# Tuning a minibinder against an Actinomycetota cyclase

The target, a cyclase from Actinomycetota or possibly one domain of it: MHGSATVQMDAPAGTVWSLITDVTQIGRFSPETFEAEWLDDATEPVDGVRFRGHVKRNEKGPIYWTTYTVTECEPSAVFAFAVRSRPFGLPIMPRNNVQLTWRYTLAPGTGGGATVTESFQLDDIPAMRLYWRLLGWLRGPRMRRDMVRTLTAIKAVVES

The starting design, a minibinder of 64 residues: LSLSMDAIADLLELAIQLGFSREQREEVFDFMARNASSEEVRAAVPELRRRMKEMMRSIALDPQ

Computed backbone of the complex, before any changes:
Amino acid sequence: MHGSATVQMDAPAGTVWSLITDVTQIGRFSPETFEAEWLDDATEPVDGVRFRGHVKRNEKGPIYWTTYTVTECEPSAVFAFAVRSRPFGLPIMPRNNVQLTWRYTLAPGTGGGATVTESFQLDDIPAMRLYWRLLGWLRGPRMRRDMVRTLTAIKAVVES
Amino acid sequence: LSLSMDAIADLLELAIQLGFSREQREEVFDFMARNASSEEVRAAVPELRRRMKEMMRSIALDPQ
């Protein structure tokens, strides 16, 4: 299960990459994460470092911290991070330990701008396939909408 | 009460996490249909019910 969104930005890829990898600025563009911080005394994005995001998904719902691990980091080109989840939140289903990966890829655009893609990928296992068959048609549109909103907000920041 | 697409997905996910019986899940579907925020949301409930049946059948056929 995967999805993506792509936006053209009138800013260099390096400028965009610097914004999205500064997790302390996530609240300027994320629809759900209003603050974040590096963990383990990390100060910059490198493979294997962790950060946590403070998440409010719904207007009337819990606020919670989620921990992410950087899985890919290539200056001005790639920033990716992952979180582990369990389908249906059931701790007694050990085969259902699913990794959700978020990935930003940046390429030079025309006129000194950038083509920016945000994507997600869920591990392709039987339990996650069943989950997605049940709920994916309802959850997928929100994930796409949130990716477009995120990219649009990033665009607004870097073009201001 | 005005349930969105995300709200009915949240409710069903919670019912599964709490181990609701078949009868309890049917009550959840009825509640969703009565409280849907729009005709689009209300129309999604029969399809969600159908997919739930299909998932439960698949689990029963793969008893791991």
């Amino acid at each position: 299960m995967h999805g993506s969104a792509t936006v053209q930005m009138d800013a260099p890829a390096g400028t965009v990459w610097s914004l999205i990898t500064d997790v302390t600025q996530i609240g300027r563009f994320s629809p759900e994460t209003f603050e974040a911080e590096w963990l383990d005394d990390a100060t910059e994005p490198v493979d294997g470092v962790r950060f946590r995001g403070h998440v409010k998904r719904n207007e009337k719902g819990p606020i919670y911290w989620t921990t992410y691990t950087v899985t890919e980091c290539e200056p001005s080109a790639v920033f990716a991070f992952a979180v582990r989840s369990r389908p249906f939140g059931l701790p007694i289903m050990p085969r259902n330990n699913v990794q959700l990966t978020w990935r930003y890829t940046l390429a030079p655009g025309t006129g000194g701008g950038a083509t920016v893609t945000e994507s997600f990928q869920l591990d392709d296992i039987p339990a996650m396939r069943l989950y997605w068959r049940l709920l994916g048609w309802l959850r997928g549109p929100r994930m796409r909408r949130d990716m477009v909103r995120t990219l649009t907000a990033i665009k607004a920041v870097v073009e201001s | 009460l005005s349930l969105s697409m995300d709200a009915i997905a949240d409710l069903l996910e919670l019912a599964i996490q709490l181990g609701f019986s078949r009868e309890q899940r049917e009550e959840v579907f009825d509640f969703m249909a009565r409280n849907a925020s729009s005709e689009e949301v209300r129309a999604a409930v029969p399809e969600l019910r159908r997919r739930m049946k299909e998932m439960m059948r698949s689990i029963a056929l793969d008893p791991q």

The target site centres on a helical, hydrophobic patch formed by Leu130, Leu134, Trp137 and Leu138, with Phe88 on a nearby loop. Arg133, Arg139 and Arg142 add positive charge. The binder's helix 1 brings acidic side chains to Arg139 and Arg142, while its helix 3 lies along Leu134 and Trp137.

Every structure and outcome here is computed, with effects judged by how a structure prediction model rates the interface and nothing measured in a lab. Each mutant is made from the best design so far and compared with it, and a substitution carries forward only where stated.

## 1. L12A

What happens when the binder's Leu12, in helix 1, shrinks to alanine?

Result: The modelled interface improves greatly, and L12A carries forward. Leu12 rests against the target's Leu134, whereas Ala12 only grazes Leu135. The binder's Leu48 now reaches Leu134, although its Glu54 loses a salt bridge to Arg133. The smaller residue may let helix 3 settle better onto the patch.

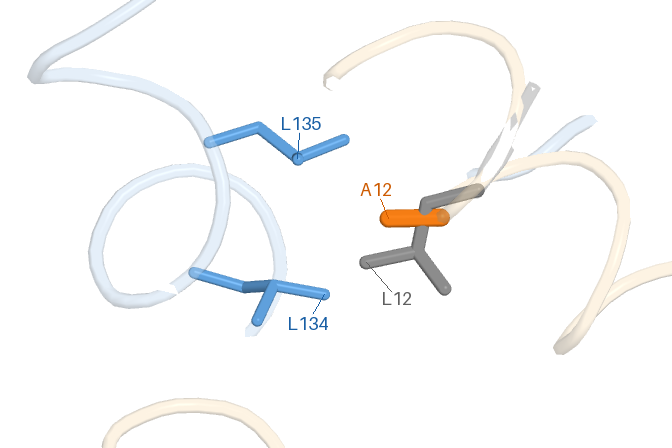
L12A beside target Leu134 and Leu135, with the old side chain gray, the new one orange and target residues blue. The close-ups each come from a single predicted structure, whose polar contacts are dashed; the discussion ignores those that don't recur across predictions.

## 2. R51D

How does the binder respond to aspartate in place of Arg51 in helix 3?

Result: The mutant underperforms by a wide margin in silico. Arg51 hydrogen-bonds to the backbone of the target's Arg133 and lies against Leu134 and Trp137. With aspartate, no reliable binding pose emerges, plausibly because it is short and cannot donate that hydrogen bond.

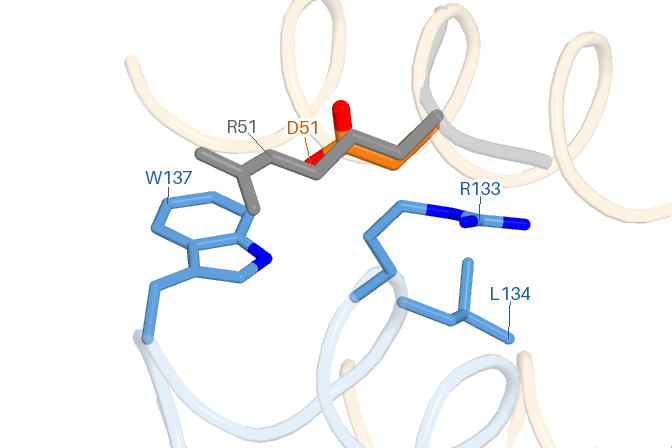
R51D laid onto the earlier design's pose, with target Arg133, Leu134 and Trp137.

## 3. M52Q

What if the binder's Met52, also in helix 3, becomes glutamine?

Result: The modelled interface deteriorates sharply. Met52 contacts the target's Leu134, and the mutant cannot be placed with confidence. Glutamine is similar in size, which suggests that its polar amide is the problem in this hydrophobic spot.

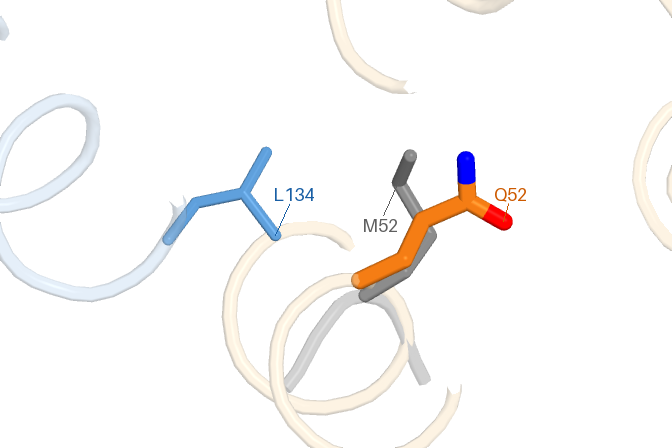
M52Q overlaid on the earlier pose, next to target Leu134.

## 4. A44F

What does phenylalanine do in place of the binder's Ala44 in helix 3?

Result: It underperforms severely in silico. Ala44 already sits against the target's Trp137, so there may be no room for an added ring. The mutant's pose is too uncertain to confirm a clash.

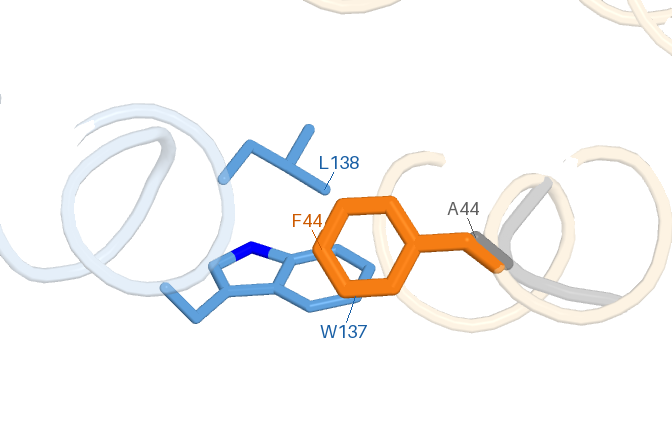
A44F laid onto the earlier pose, with target Trp137 and Leu138.

## 5. D10W

How does tryptophan fare in place of the binder's Asp10 in helix 1?

Result: The modelled interface deteriorates greatly. Asp10 forms a salt bridge with the target's Arg139, while the mutant has no dependable pose. Lost charge is a likely cause, and added bulk could contribute.

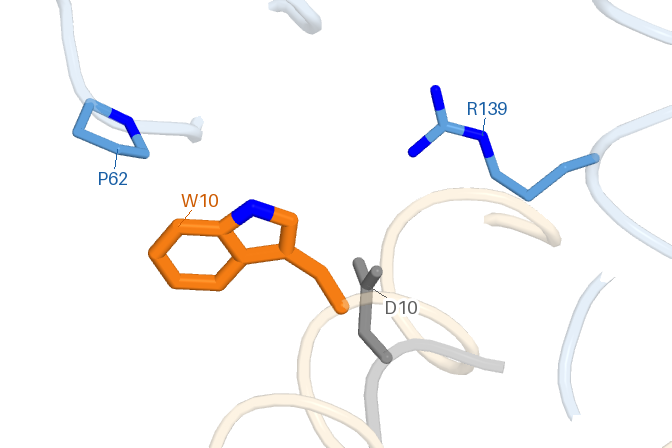
D10W with target Pro62 and Arg139.

## 6. A7D

What follows when the binder's Ala7, in helix 1, becomes aspartate?

Result: The mutant outperforms the best design so far in silico, and A7D joins L12A. Ala7 has no consistent target partner, but Asp7 reaches a target loop, hydrogen-bonding to Asn58 and forming a salt bridge as it rests against Lys60. The binder's Ser2 also gains a backbone hydrogen bond to Lys60. The carboxylate appears to give helix 1 another anchor.

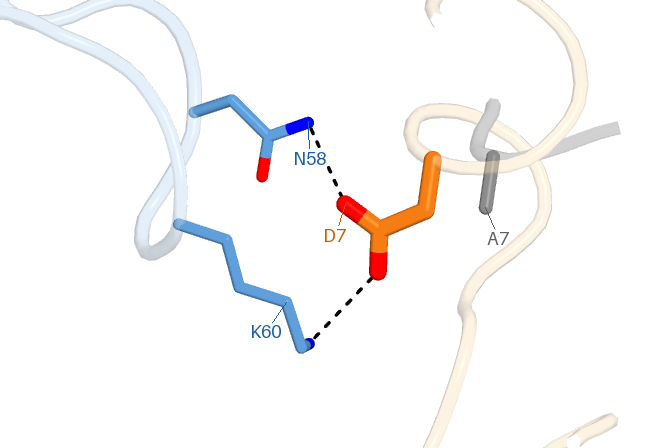
A7D with target Asn58 and Lys60.

## 7. I8K

What is the effect of lysine at the binder's neighbouring Ile8?

Result: The modelled interface deteriorates steeply. In the best design so far, Ile8 leans on the target's Leu138. Lysine leaves the pose unresolved, perhaps because a charge is costly to bury beside a leucine.

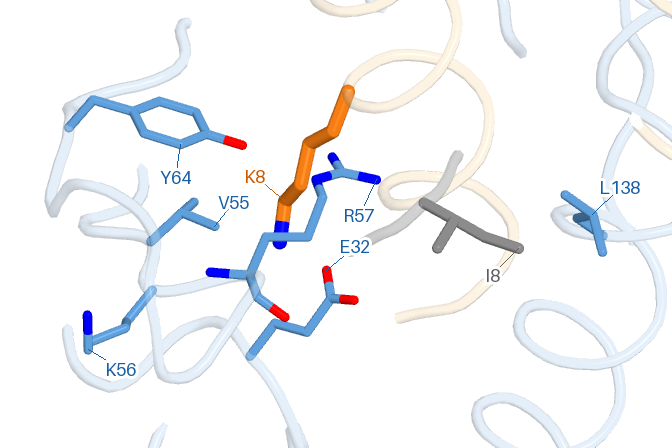
I8K overlaid on the earlier pose, with target residues including Lys56, Arg57 and Leu138.

## 8. L48F

How does phenylalanine compare with the binder's Leu48 in helix 3?

Result: In silico, it underperforms heavily. Leu48 nestles among the target's Leu134, Trp137 and Leu138, and the mutant finds no convincing placement. Both side chains are hydrophobic, so this spot probably selects for size and shape too.

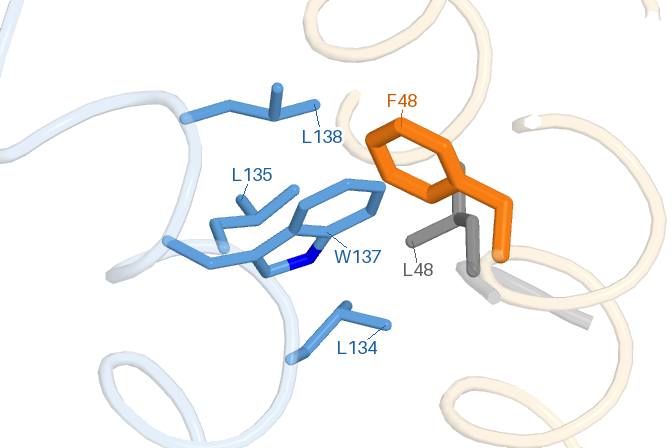
L48F among target Leu134, Leu135, Trp137 and Leu138.

## 9. D7L

What if the binder's Asp7 becomes leucine?

Result: The modelled interface deteriorates. Leu7 keeps none of aspartate's contacts with the target's Asn58 and Lys60, and the binder's Ser2 loses its bond to Lys60. The binder's Met5 picks up a contact with Leu138, apparently too little to replace those polar links.

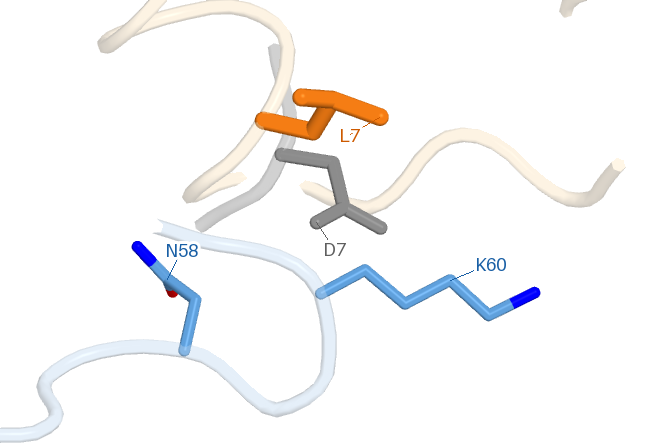
D7L beside target Asn58 and Lys60.

## 10. L1M

What does methionine do in place of Leu1, in the binder's N-terminal loop?

Result: The modelled interface is essentially unchanged, so Leu1 stays. Leucine only brushes the target's Lys60, while methionine lies more fully against it. Such a contact may count for little at a chain end, which is often mobile.

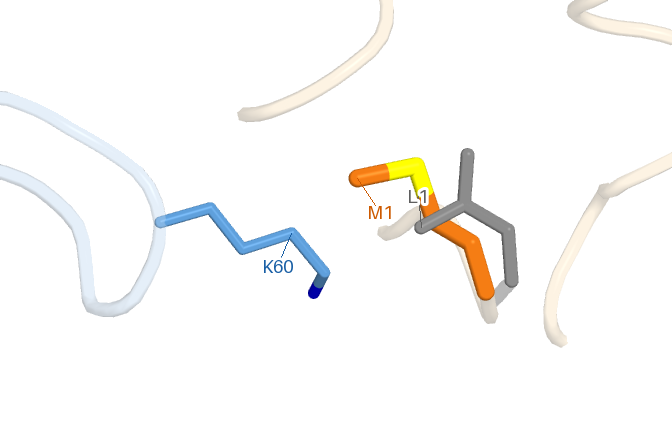
L1M next to target Lys60.

## 11. D10Q

How does glutamine fare at the binder's Asp10?

Result: This mutant greatly underperforms in silico. Asp10 by now hydrogen-bonds to the target's Asn58 as well as pairing with Arg139, and with glutamine no trustworthy pose is predicted. An amide can hydrogen-bond but cannot form a salt bridge, which points to charge, though extra length may also matter.

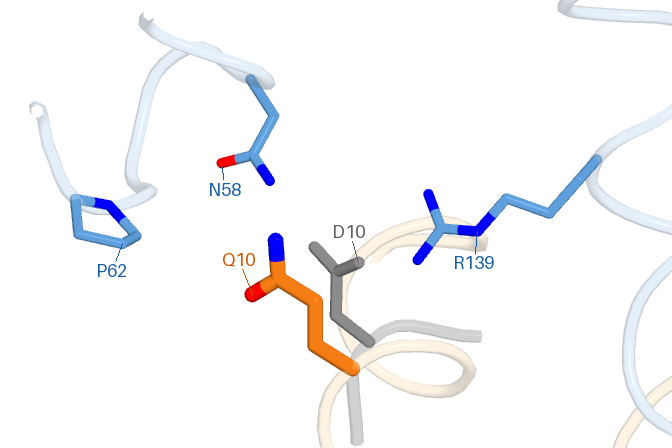
D10Q with target Asn58, Pro62 and Arg139.

## 12. S58R

What happens when the binder's Ser58, late in helix 3, becomes arginine?

Result: The two designs perform about equally in silico, and Ser58 stays. Serine skims the target's Leu130, whereas arginine lies against both Leu130 and Arg133. Repulsion between the two arginines may cancel the benefit of the added packing.

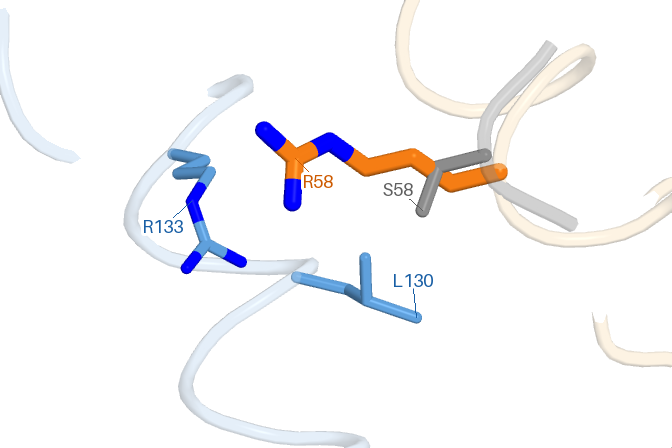
S58R with target Leu130 and Arg133.

## 13. D7P

What comes of proline at the binder's Asp7?

Result: The modelled interface deteriorates drastically. The carboxylate that engages the target's Asn58 and Lys60 is gone, and the binder's placement becomes uncertain. Proline also lacks a backbone amide hydrogen, so it may distort helix 1.

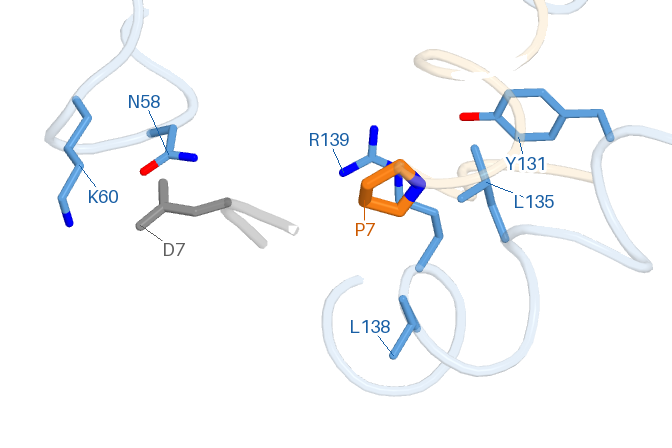
D7P laid onto the earlier pose, with target residues including Asn58, Lys60 and Arg139.

## 14. I8F

How does the binder respond to phenylalanine at Ile8?

Result: The mutant underperforms in silico. Despite its size, Phe8 scarcely reaches the target's Leu138, which isoleucine contacts directly. The binder's Met5 gains a contact there, but its Glu13 loses one with Leu135. The flat ring seems to fit less well than the branched chain.

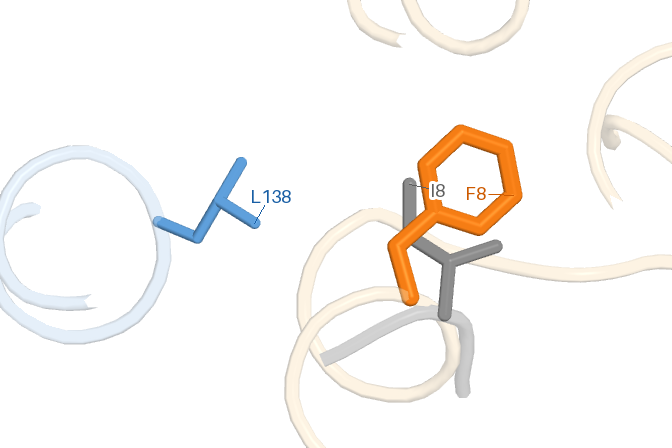
I8F beside target Leu138.

## 15. D7N

What if the binder's Asp7 becomes its amide counterpart, asparagine?

Result: The modelled interface deteriorates. Asn7 makes only glancing contact with the target's Asn58 and Lys60, and the bond from the binder's Ser2 to Lys60 disappears. The binder's Asp6 gains a salt bridge and a backbone hydrogen bond with Arg139, without making up the difference. Since the shape hardly changes, charge is probably what matters at position 7.

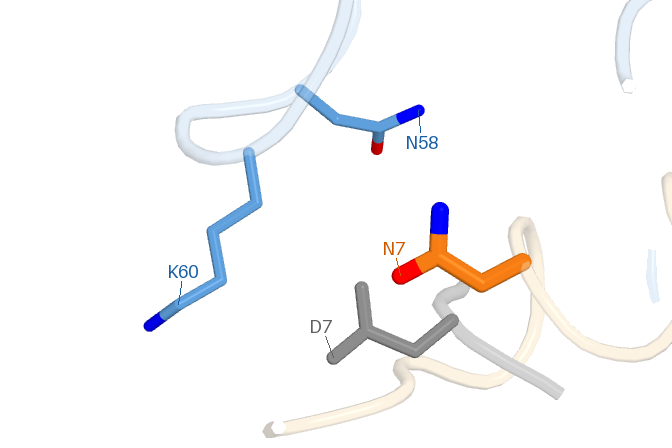
D7N with target Asn58 and Lys60.

## 16. D7T

How does threonine compare with the binder's Asp7?

Result: It underperforms in silico. Thr7 has no lasting hold on the target's Asn58 or Lys60. As with leucine, the binder's Ser2 lets go of Lys60 while its Met5 meets Leu138. A hydroxyl appears unable to stand in for the carboxylate.

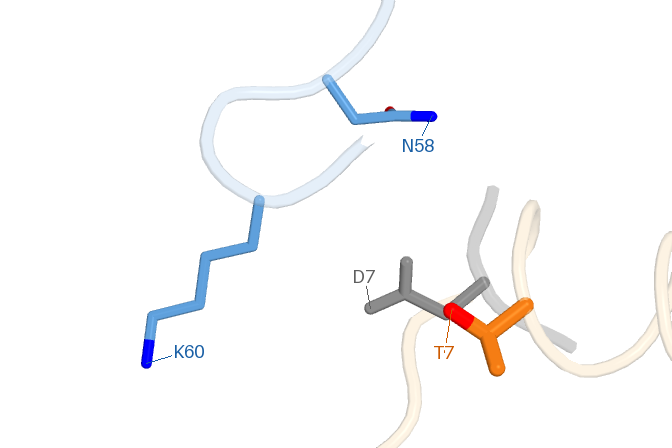
D7T near target Asn58 and Lys60.

## 17. D10H

What does histidine do at the binder's Asp10?

Result: The modelled interface deteriorates sharply. His10 keeps a hydrogen bond to the target's Asn58 and rests against it, but the Arg139 salt bridge is lost and the binder shifts. Together with the tryptophan and glutamine mutants, this suggests that the salt bridge is Asp10's main contribution.

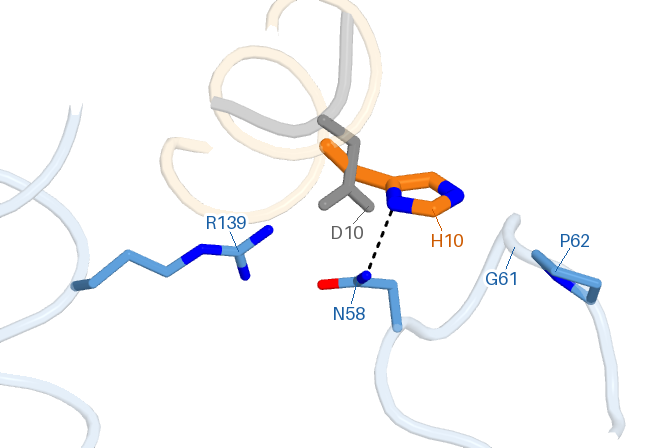
D10H with target Asn58, Gly61, Pro62 and Arg139.

## 18. E47W

What happens when the binder's Glu47, in helix 3, becomes tryptophan?

Result: In silico, the mutant underperforms by a large margin. Glu47 lies against the target's Trp137, whereas the mutant yields no reliable pose. A second indole ring might crowd that surface, but the contacts do not settle the cause.

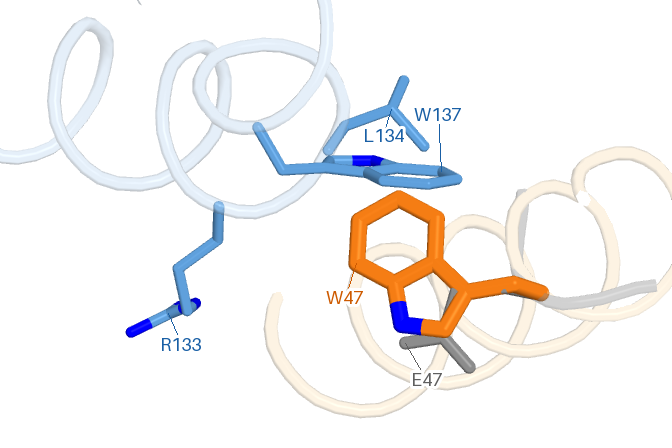
E47W overlaid on the earlier pose, with target Arg133, Leu134 and Trp137.

## 19. L48K

How does lysine fare at the binder's Leu48?

Result: The modelled interface deteriorates severely, and the binder cannot be confidently positioned. Lysine would put a charge where leucine meets the target's Leu134, Trp137 and Leu138, probably shedding water with no acidic partner to compensate.

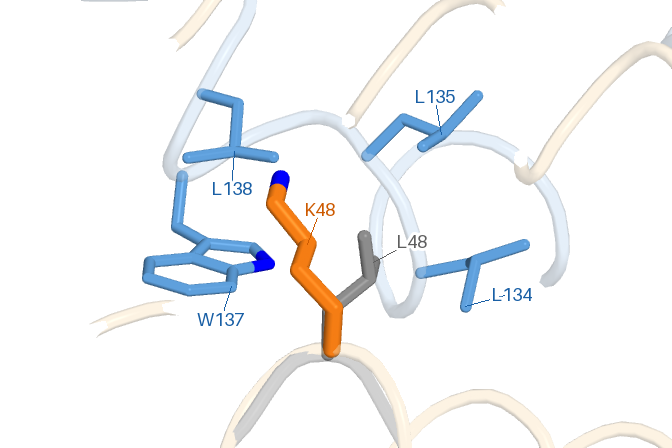
L48K laid onto the earlier pose, with target Leu134, Leu135, Trp137 and Leu138.

## What this target wants from a binder

The best design overall carries L12A and A7D. It far outperforms the starting design in silico, and its interface is predicted with confidence.

Its sequence: LSLSMDDIADLAELAIQLGFSREQREEVFDFMARNASSEEVRAAVPELRRRMKEMMRSIALDPQ

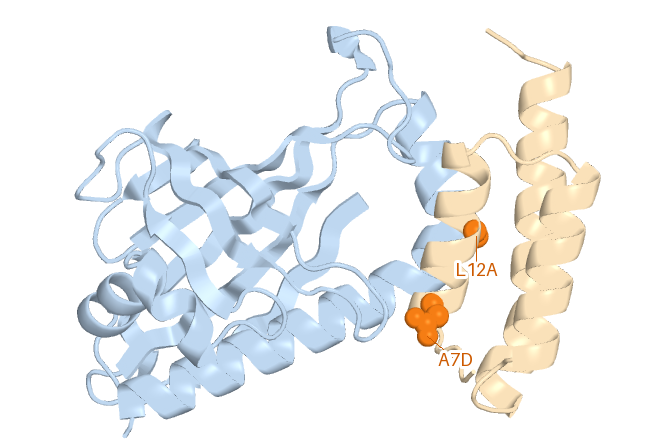
The final complex, with the target pale blue, the binder pale orange and the substituted Asp7 and Ala12 side chains as orange spheres.

On binder helix 1, the predictions favor acidic side chains facing the target's positive charges. Asp7 pairs with Lys60 and Asp10 with Arg139, both also hydrogen-bond to Asn58, and every alternative tried at either position does worse. The binder's Asp6 and Glu13 form further salt bridges, to Arg142 and Arg139 respectively, though no mutant tests them. On the same helix, isoleucine is favored at position 8 and alanine over leucine at position 12.

On binder helix 3, the predictions favor a close fit to the target's Leu134, Trp137 and Leu138. That means a small Ala44, nonpolar Leu48 and Met52, and a long Arg51 that also reaches the backbone of the target's Arg133.

They disfavor the large rings tried at binder positions 8, 44, 47 and 48, lysine at 8 or 48, glutamine at 52, charge reversal at 51 and proline at 7. Extra contact from the outlying positions 1 and 58 brings no predicted gain.